A site that mixes greasy helical side chains with charged and polar ones poses an awkward problem: a binder has to cover the hydrophobic parts without stranding polar groups away from water. The target here was a Staphylococcus metalloregulator, possibly just one domain of it, and the binder was a nanobody.

Target sequence: MLTEEKEDYLKAILTHDGDRSFVSNKTLSQYLNIKPPSVSEMVSRLEKSGYVTTKPYKGVQLSEQGLTYTLDIIKKAPITRIIFN

Starting nanobody: QVQLVESGGGLVQAGGSLRLSCTASGRTDSNYLHAWFRQAPGKEREFLATVGHDGDFQYYMDSVKGRFTISRDKGKNTVYLQMDSLKPEDTAVYYCTARRFFSSSDDYWGQGTQVTVSS

Here is the predicted structure of the unmutated complex.
Amino acid sequence: MLTEEKEDYLKAILTHDGDRSFVSNKTLSQYLNIKPPSVSEMVSRLEKSGYVTTKPYKGVQLSEQGLTYTLDIIKKAPITRIIFN
Amino acid sequence: QVQLVESGGGLVQAGGSLRLSCTASGRTDSNYLHAWFRQAPGKEREFLATVGHDGDFQYYMDSVKGRFTISRDKGKNTVYLQMDSLKPEDTAVYYCTARRFFSSSDDYWGQGTQVTVSS
Repeated sequence: MLTEEKEDYLKAILTHDGDRSFVSNKTLSQYLNIKPPSVSEMVSRLEKSGYVTTKPYKGVQLSEQGLTYTLDIIKKAPITRIIFN
Repeated sequence: QVQLVESGGGLVQAGGSLRLSCTASGRTDSNYLHAWFRQAPGKEREFLATVGHDGDFQYYMDSVKGRFTISRDKGKNTVYLQMDSLKPEDTAVYYCTARRFFSSSDDYWGQGTQVTVSS
């Protein structure tokens, strides 16, 4: 089971077509509002854990394991619910 | 804080169509993953579809693939679920959701909108 921070990275990658193409670290940095060195560090950790693959100058793509894990997260109902009328 | 309001539910005959809307207000900085779920009486909530930040990524469960279309209008802060070829088994309360990245406890749900499909 991954931390919520790692899961949020995987969701961000998937949201930007990272199941079929590479997502640049710049895109992730801008989308997540996280500084580039921190993005690079987390992407490296996710790659070492087998959830993503990286390609120089192209960025990061979900591995098969990463895609399966990320879709499972999305399919589950959120734990916390806030309703406004 | 994000507020989600679903609309467009109702009673429809089998084979008919409905378009659900989910309008977000409050902090709508577009950093949310949006999805539709439904819950039929006596059943657990079921994930249906999700749409990406720019509207290009879309994913559907097999039970609705080809009949339902999720879309997003960022200008109106609205997510849609177009439901075609409706079946009685689609009868449920439909919920839209928004999940904020790096805000691990702040997932947002609307109140739900009832869809009833009669034979």

Structures and outcomes alike came from computational prediction, not from an assay. Numbering is sequential along each chain, with no antibody scheme.

At the start, the nanobody's Leu33, Phe47 and Thr50 lay against target Ile74, and its Tyr59 against Leu71 and Lys75. From CDR3, Phe101 reached target Asp8, Lys11, Ala12, Tyr31 and Leu32. Each step changed the nanobody and was compared with the current lead, initially this design.

With Ser104Pro, the predicted association seemed to hold. This CDR3 serine had only grazed target Glu4, and proline found no lasting partner, so there was probably little to lose. The change was not kept.

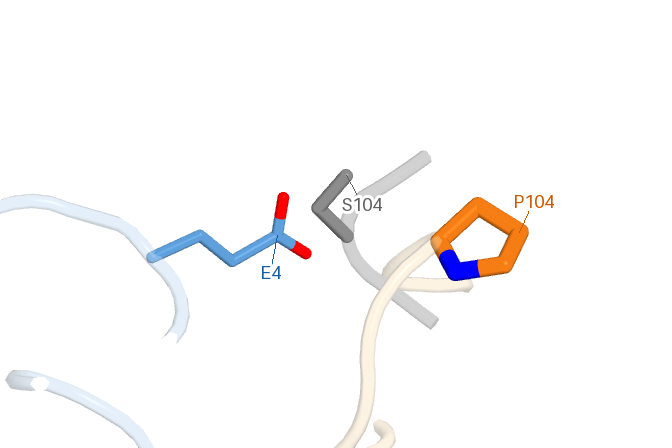
Ser104Pro near target Glu4, with the old side chain gray, the new one orange and target residues blue. Here and below, any dashes link polar atoms that lie close in one sampled model; the text counts only contacts that most of the models share.

After Gly52Leu/Phe57Pro, the nanobody was predicted to bind less readily. In CDR2, Gly52 had brushed target Thr15 and Phe57 had rested on Leu14. The variant could not be placed reliably, so crowding by leucine and loss of the aromatic ring remained guesses.

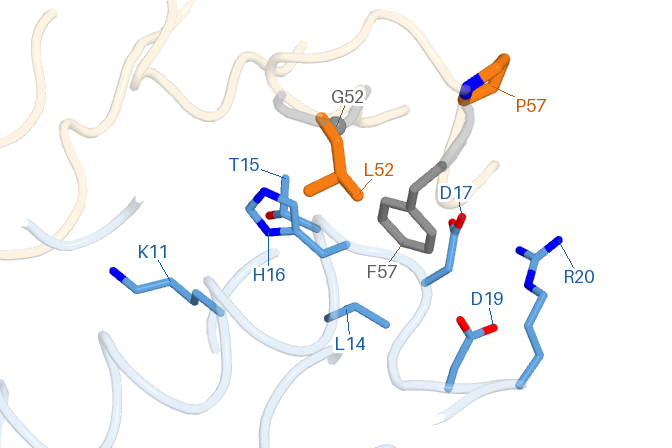
Gly52Leu/Phe57Pro laid onto the earlier pose, near target Leu14, Thr15 and Asp17.

For Phe101Tyr/Asp107Ser, predicted binding was sharply down. Phe101 had spanned the patch around target Lys11, and Asp107 had touched Pro78. A buried hydroxyl can be costly, but with no trustworthy pose, neither change could be singled out.

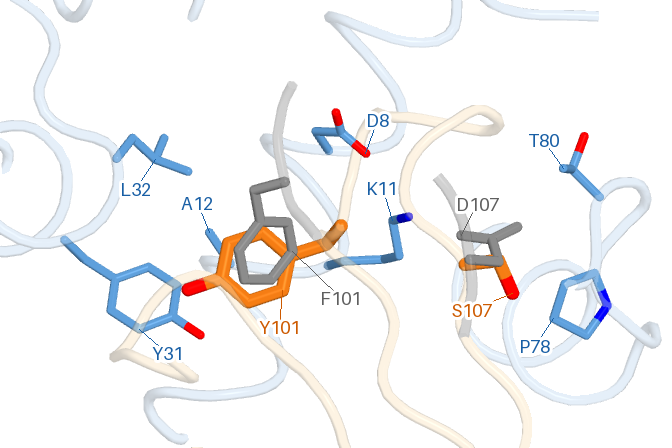
Phe101Tyr/Asp107Ser laid onto the earlier pose, near target Lys11, Tyr31 and Pro78.

Asn31Asp was predicted to come out ahead and became the current lead. The CDR1 asparagine had hardly met target Tyr31. Aspartate lay against both Tyr31 and His16, hydrogen-bonding to the histidine and, through its backbone, to the tyrosine. A carboxylate is a good partner for a histidine NH, which plausibly outweighed Phe101 losing touch with target Leu32.

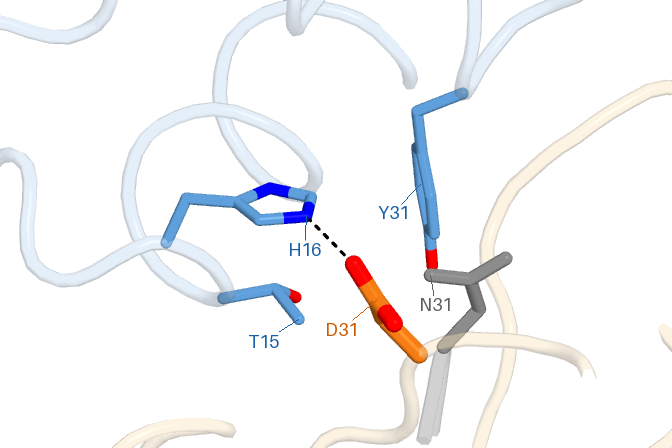
Asn31Asp with target His16 and Tyr31, the old binder laid onto the new pose.

With Arg100Met/Asp107Val, the modelled association deteriorated badly. These CDR3 residues had skimmed target Tyr31 and touched Pro78, respectively. No dependable pose emerged, and those modest contacts did not explain so large a drop.

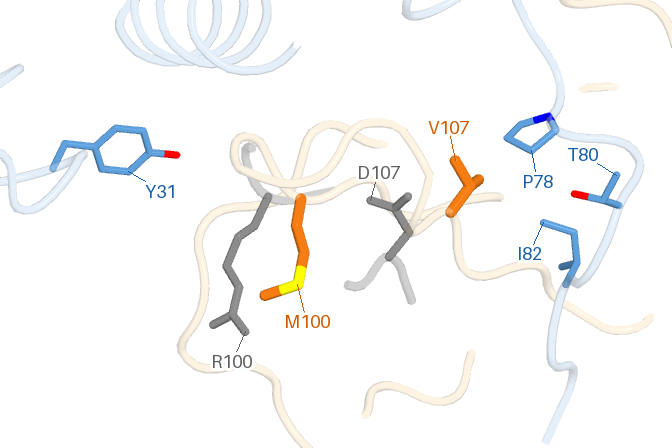
Arg100Met/Asp107Val near target Tyr31 and Pro78.

Carrying Phe101Leu, the nanobody was expected to bind less readily. The ring had by now settled between target Lys11 and Ile74, whereas leucine met Lys11 and Thr15. New contacts formed elsewhere, but Asp31 lost target His16. The smaller side chain may have altered how the loops sat.

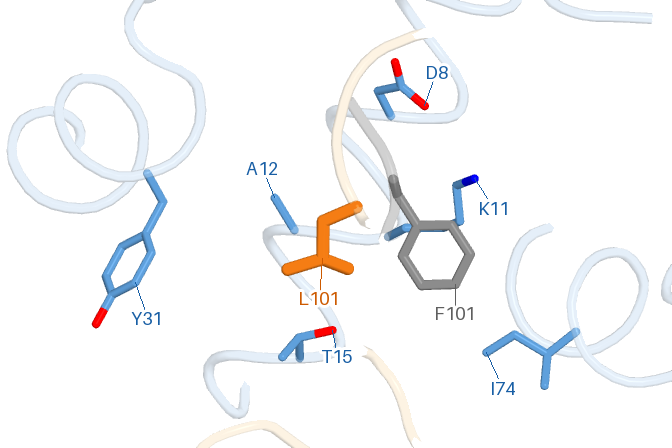
Phe101Leu among target Lys11, Thr15 and Ile74.

The prediction for Asp54Arg/Phe102Leu was that binding went up, and this became the current lead. In CDR2, Asp54 had sat close to the like charge of target Asp17. Arginine formed a salt bridge there and hydrogen-bonded to Ser21 and the His16 backbone. In CDR3, Leu102 only skirted target Leu32, where phenylalanine had rested. Turning repulsion into attraction was the likelier explanation, though neither change was tried alone.

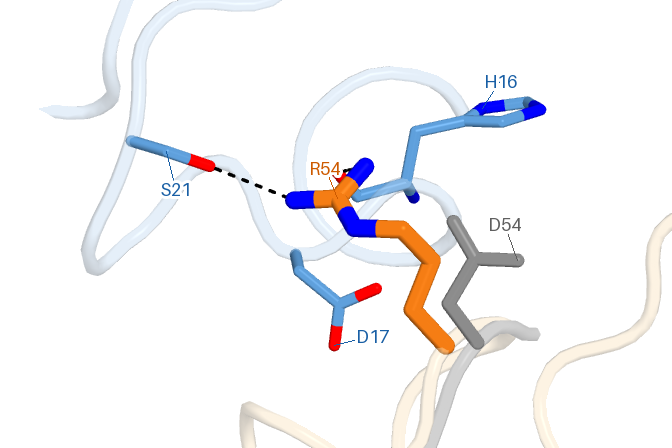
Asp54Arg with target His16, Asp17 and Ser21.

Phe101Gly/Ser103Ile was expected to fall behind. Glycine traded the ring's contacts with target Lys11 and Ile74 for a backbone hydrogen bond to Tyr31. Isoleucine found no partner where serine had grazed Glu4 and Asp8. The nanobody's Arg54 also lost contacts with His16 and Asp17, so the damage seemed to extend beyond CDR3.

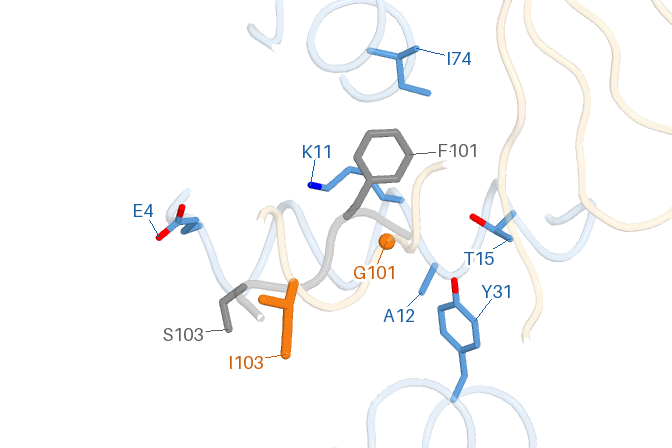
Phe101Gly/Ser103Ile near target Glu4, Lys11 and Ile74.

With Thr50Tyr/Phe101Tyr, the computed association weakened greatly. Both original residues had touched target Ile74, and enlarging them may have crowded it, though the pose was too uncertain to tell. Tyrosine at 101 had again fared poorly, again alongside another change.

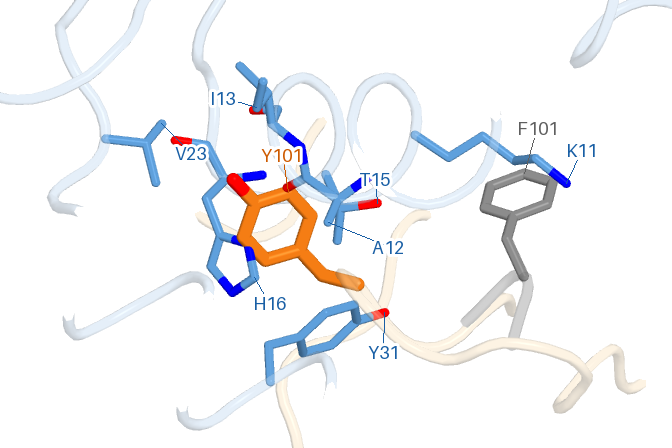
Phe101Tyr laid onto the earlier pose, near target Lys11, Thr15 and Tyr31.

Asp31Tyr/Tyr108Met left the nanobody predicted to bind far less readily. It removed the carboxylate paired with target His16 and the CDR3 ring lying on Ile83. Either could have mattered, and no reliable pose was available to separate them.

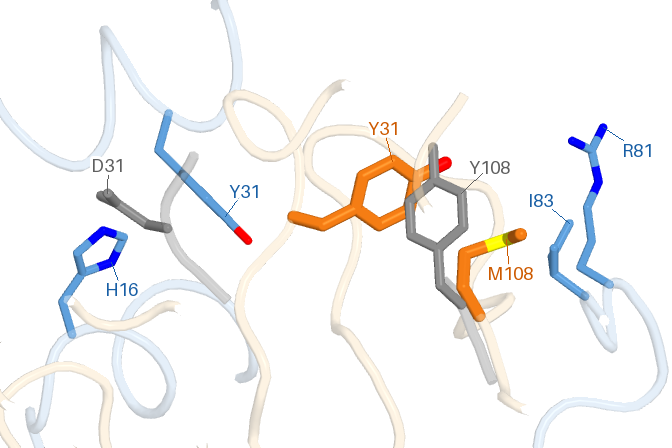
Asp31Tyr/Tyr108Met laid onto the earlier pose, near target His16, Tyr31 and Ile83.

For Leu33Phe, modelled binding was down by a wide margin. This CDR1 leucine had touched target Thr15 and Ile74, but phenylalanine kept only Ile74. Nearby Asp31 lost its hydrogen bonds to His16 and Tyr31, suggesting that the ring was too bulky to let CDR1 sit as before.

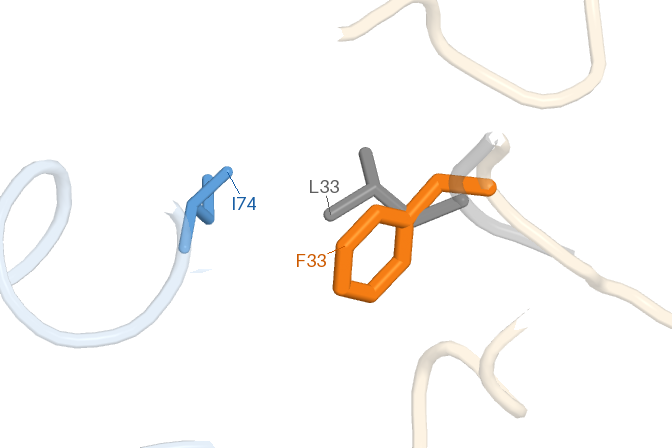
Leu33Phe beside target Ile74, the old binder laid onto the new pose.

Asp56Ser/Phe101Trp was predicted to land far behind. Serine removed a CDR2 negative charge near target Asp17 and still hydrogen-bonded to it. Tryptophan, however, lay against target Tyr31 and Leu32 instead of Lys11 and Ile74, and Arg54 lost hydrogen bonds to His16 and Asp17. The larger ring may not have fitted, but the serine could have shared the blame.

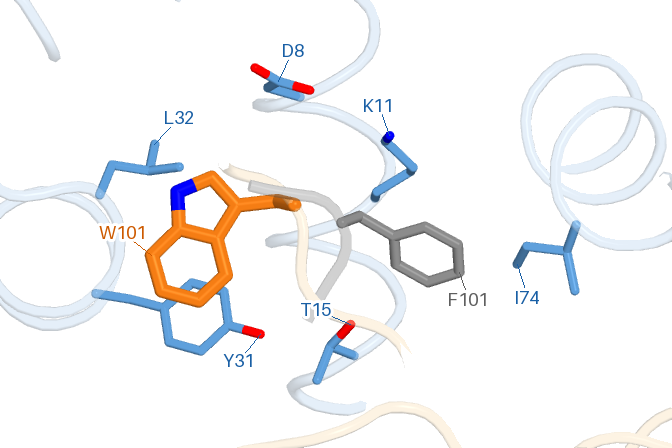
Phe101Trp among target Lys11, Tyr31, Leu32 and Ile74.

With Arg54Lys/Gly55Asn, the predicted association fell off steeply, and the binder could not be placed with confidence. Lysine kept the charge facing target Asp17 but lacked arginine's broad hydrogen-bonding group. Gly55 had only brushed Asp17, though its flexibility may have helped CDR2 turn.

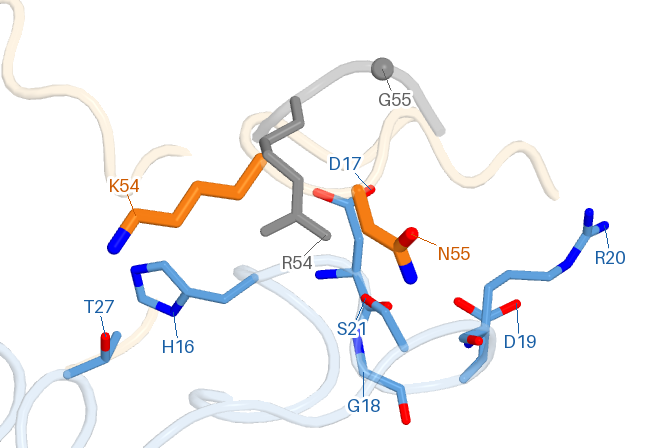
Arg54Lys/Gly55Asn laid onto the earlier pose, near target His16, Asp17 and Ser21.

Given Phe101Leu/Ser103Gly, the nanobody was expected to bind about as before, so the current lead stayed. Leucine left target Ile74 and lay against Lys11, Thr15 and Tyr31, while glycine made a backbone hydrogen bond to Asp8. Asp31 again lost His16 but gained a new hydrogen bond to Tyr31. Since Phe101Leu alone had hurt an earlier lead, its cost apparently depended on its surroundings.

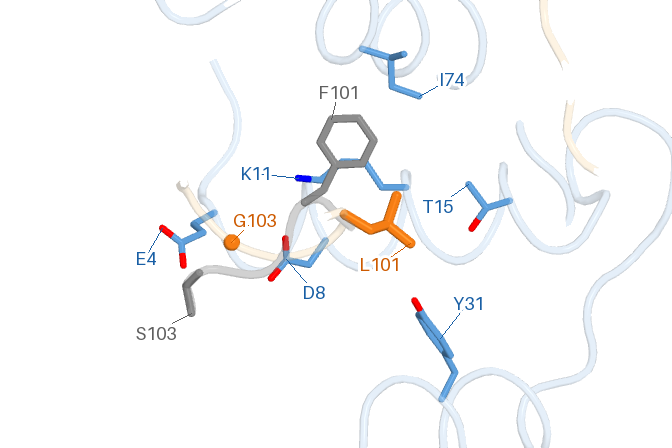
Phe101Leu/Ser103Gly near target Asp8, Lys11, Thr15 and Tyr31.

For Tyr59Phe/Ser104Pro, computed binding was up, making this the current lead. In CDR2, phenylalanine kept the contacts with target Leu71 and Lys75 while giving up tyrosine's hydrogen bond to Lys75. Position 104 had no stable contact before or after. A plain ring may have suited these greasy carbons, or proline may have stiffened CDR3, although it had been neutral on the starting design. The contacts did not settle it.

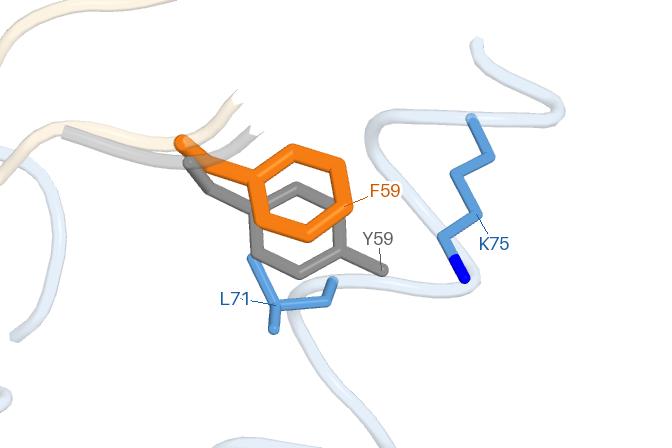
Tyr59Phe against target Leu71 and Lys75.

Asp56Gly was predicted to trail the current lead, despite removing a like charge near target Asp17. Glycine kept the backbone hydrogen bond to Asp17 and added one to Arg20, but no longer lay against Asp17. Neighbouring Arg54 and Phe57 lost contacts there too, so the aspartate may have helped shape CDR2.

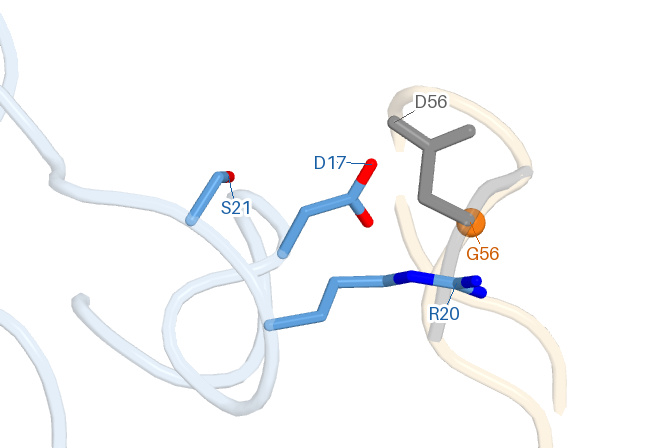
Asp56Gly near target Asp17, Arg20 and Ser21.

With Leu33Phe/His53Trp, the modelled association worsened greatly. Phe33 still touched target Ile74, but the pose shifted and Asp31 lost His16. In CDR2, His53 had rested on target Thr15 and shared a backbone hydrogen bond with it, whereas tryptophan merely grazed Tyr31. Leu33Phe had already been costly alone, so tryptophan's share was unclear.

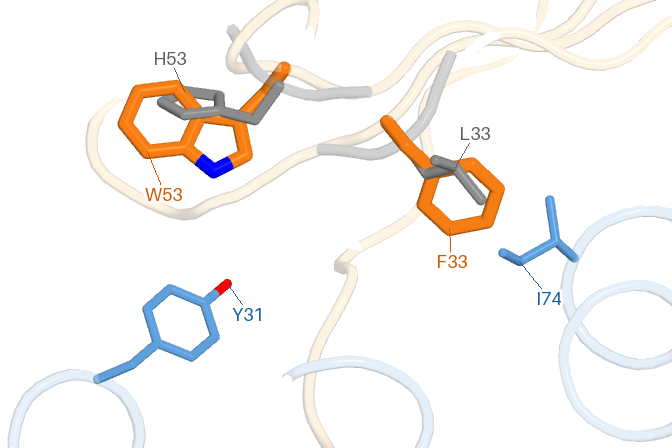
Leu33Phe/His53Trp near target Tyr31 and Ile74, the old binder laid onto the new pose.

The best design overall carried Asn31Asp/Asp54Arg/Tyr59Phe/Phe102Leu/Ser104Pro. It was predicted to bind far better than the start, with moderate confidence in the interface.

Final nanobody: QVQLVESGGGLVQAGGSLRLSCTASGRTDSDYLHAWFRQAPGKEREFLATVGHRGDFQFYMDSVKGRFTISRDKGKNTVYLQMDSLKPEDTAVYYCTARRFLSPSDDYWGQGTQVTVSS

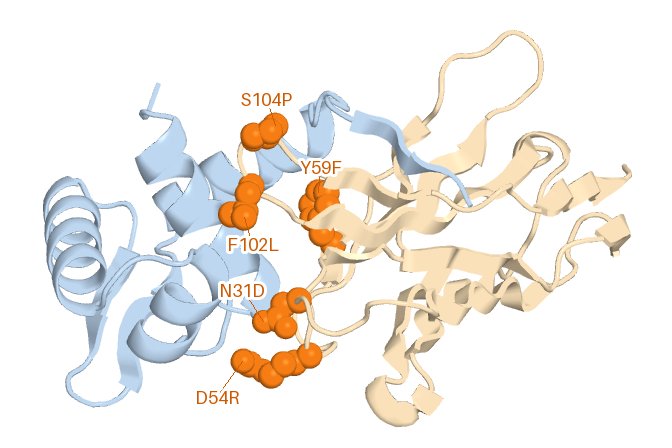
The whole final complex, with the target pale blue, the binder pale orange and side chains that differ from the start as orange spheres.

For this target, the predictions favored hydrophobic cover of moderate size on the helices: nanobody Leu33 and Phe47 on Ile74, Phe101 between Lys11 and Ile74, and Phe57 and Phe59 around Leu14, Leu71 and Lys75. Farther along, the binder's Tyr108 and Trp109 covered target Ile79, Ile82 and Ile83.

On the polar side, they favored aspartate at binder position 31 facing target His16, and arginine at 54 beside Asp17, although the final model kept only that arginine's close contact and backbone hydrogen bond. Binder His53 against Thr15 and Asp56 against Asp17 completed this edge.

They argued against phenylalanine at binder position 33 and against stripping the side chain from 56 just to remove a charge. Tyrosine, tryptophan or glycine at 101, lysine at 54 and replacements for Asp107 also looked unfavorable, but were seen only in paired changes.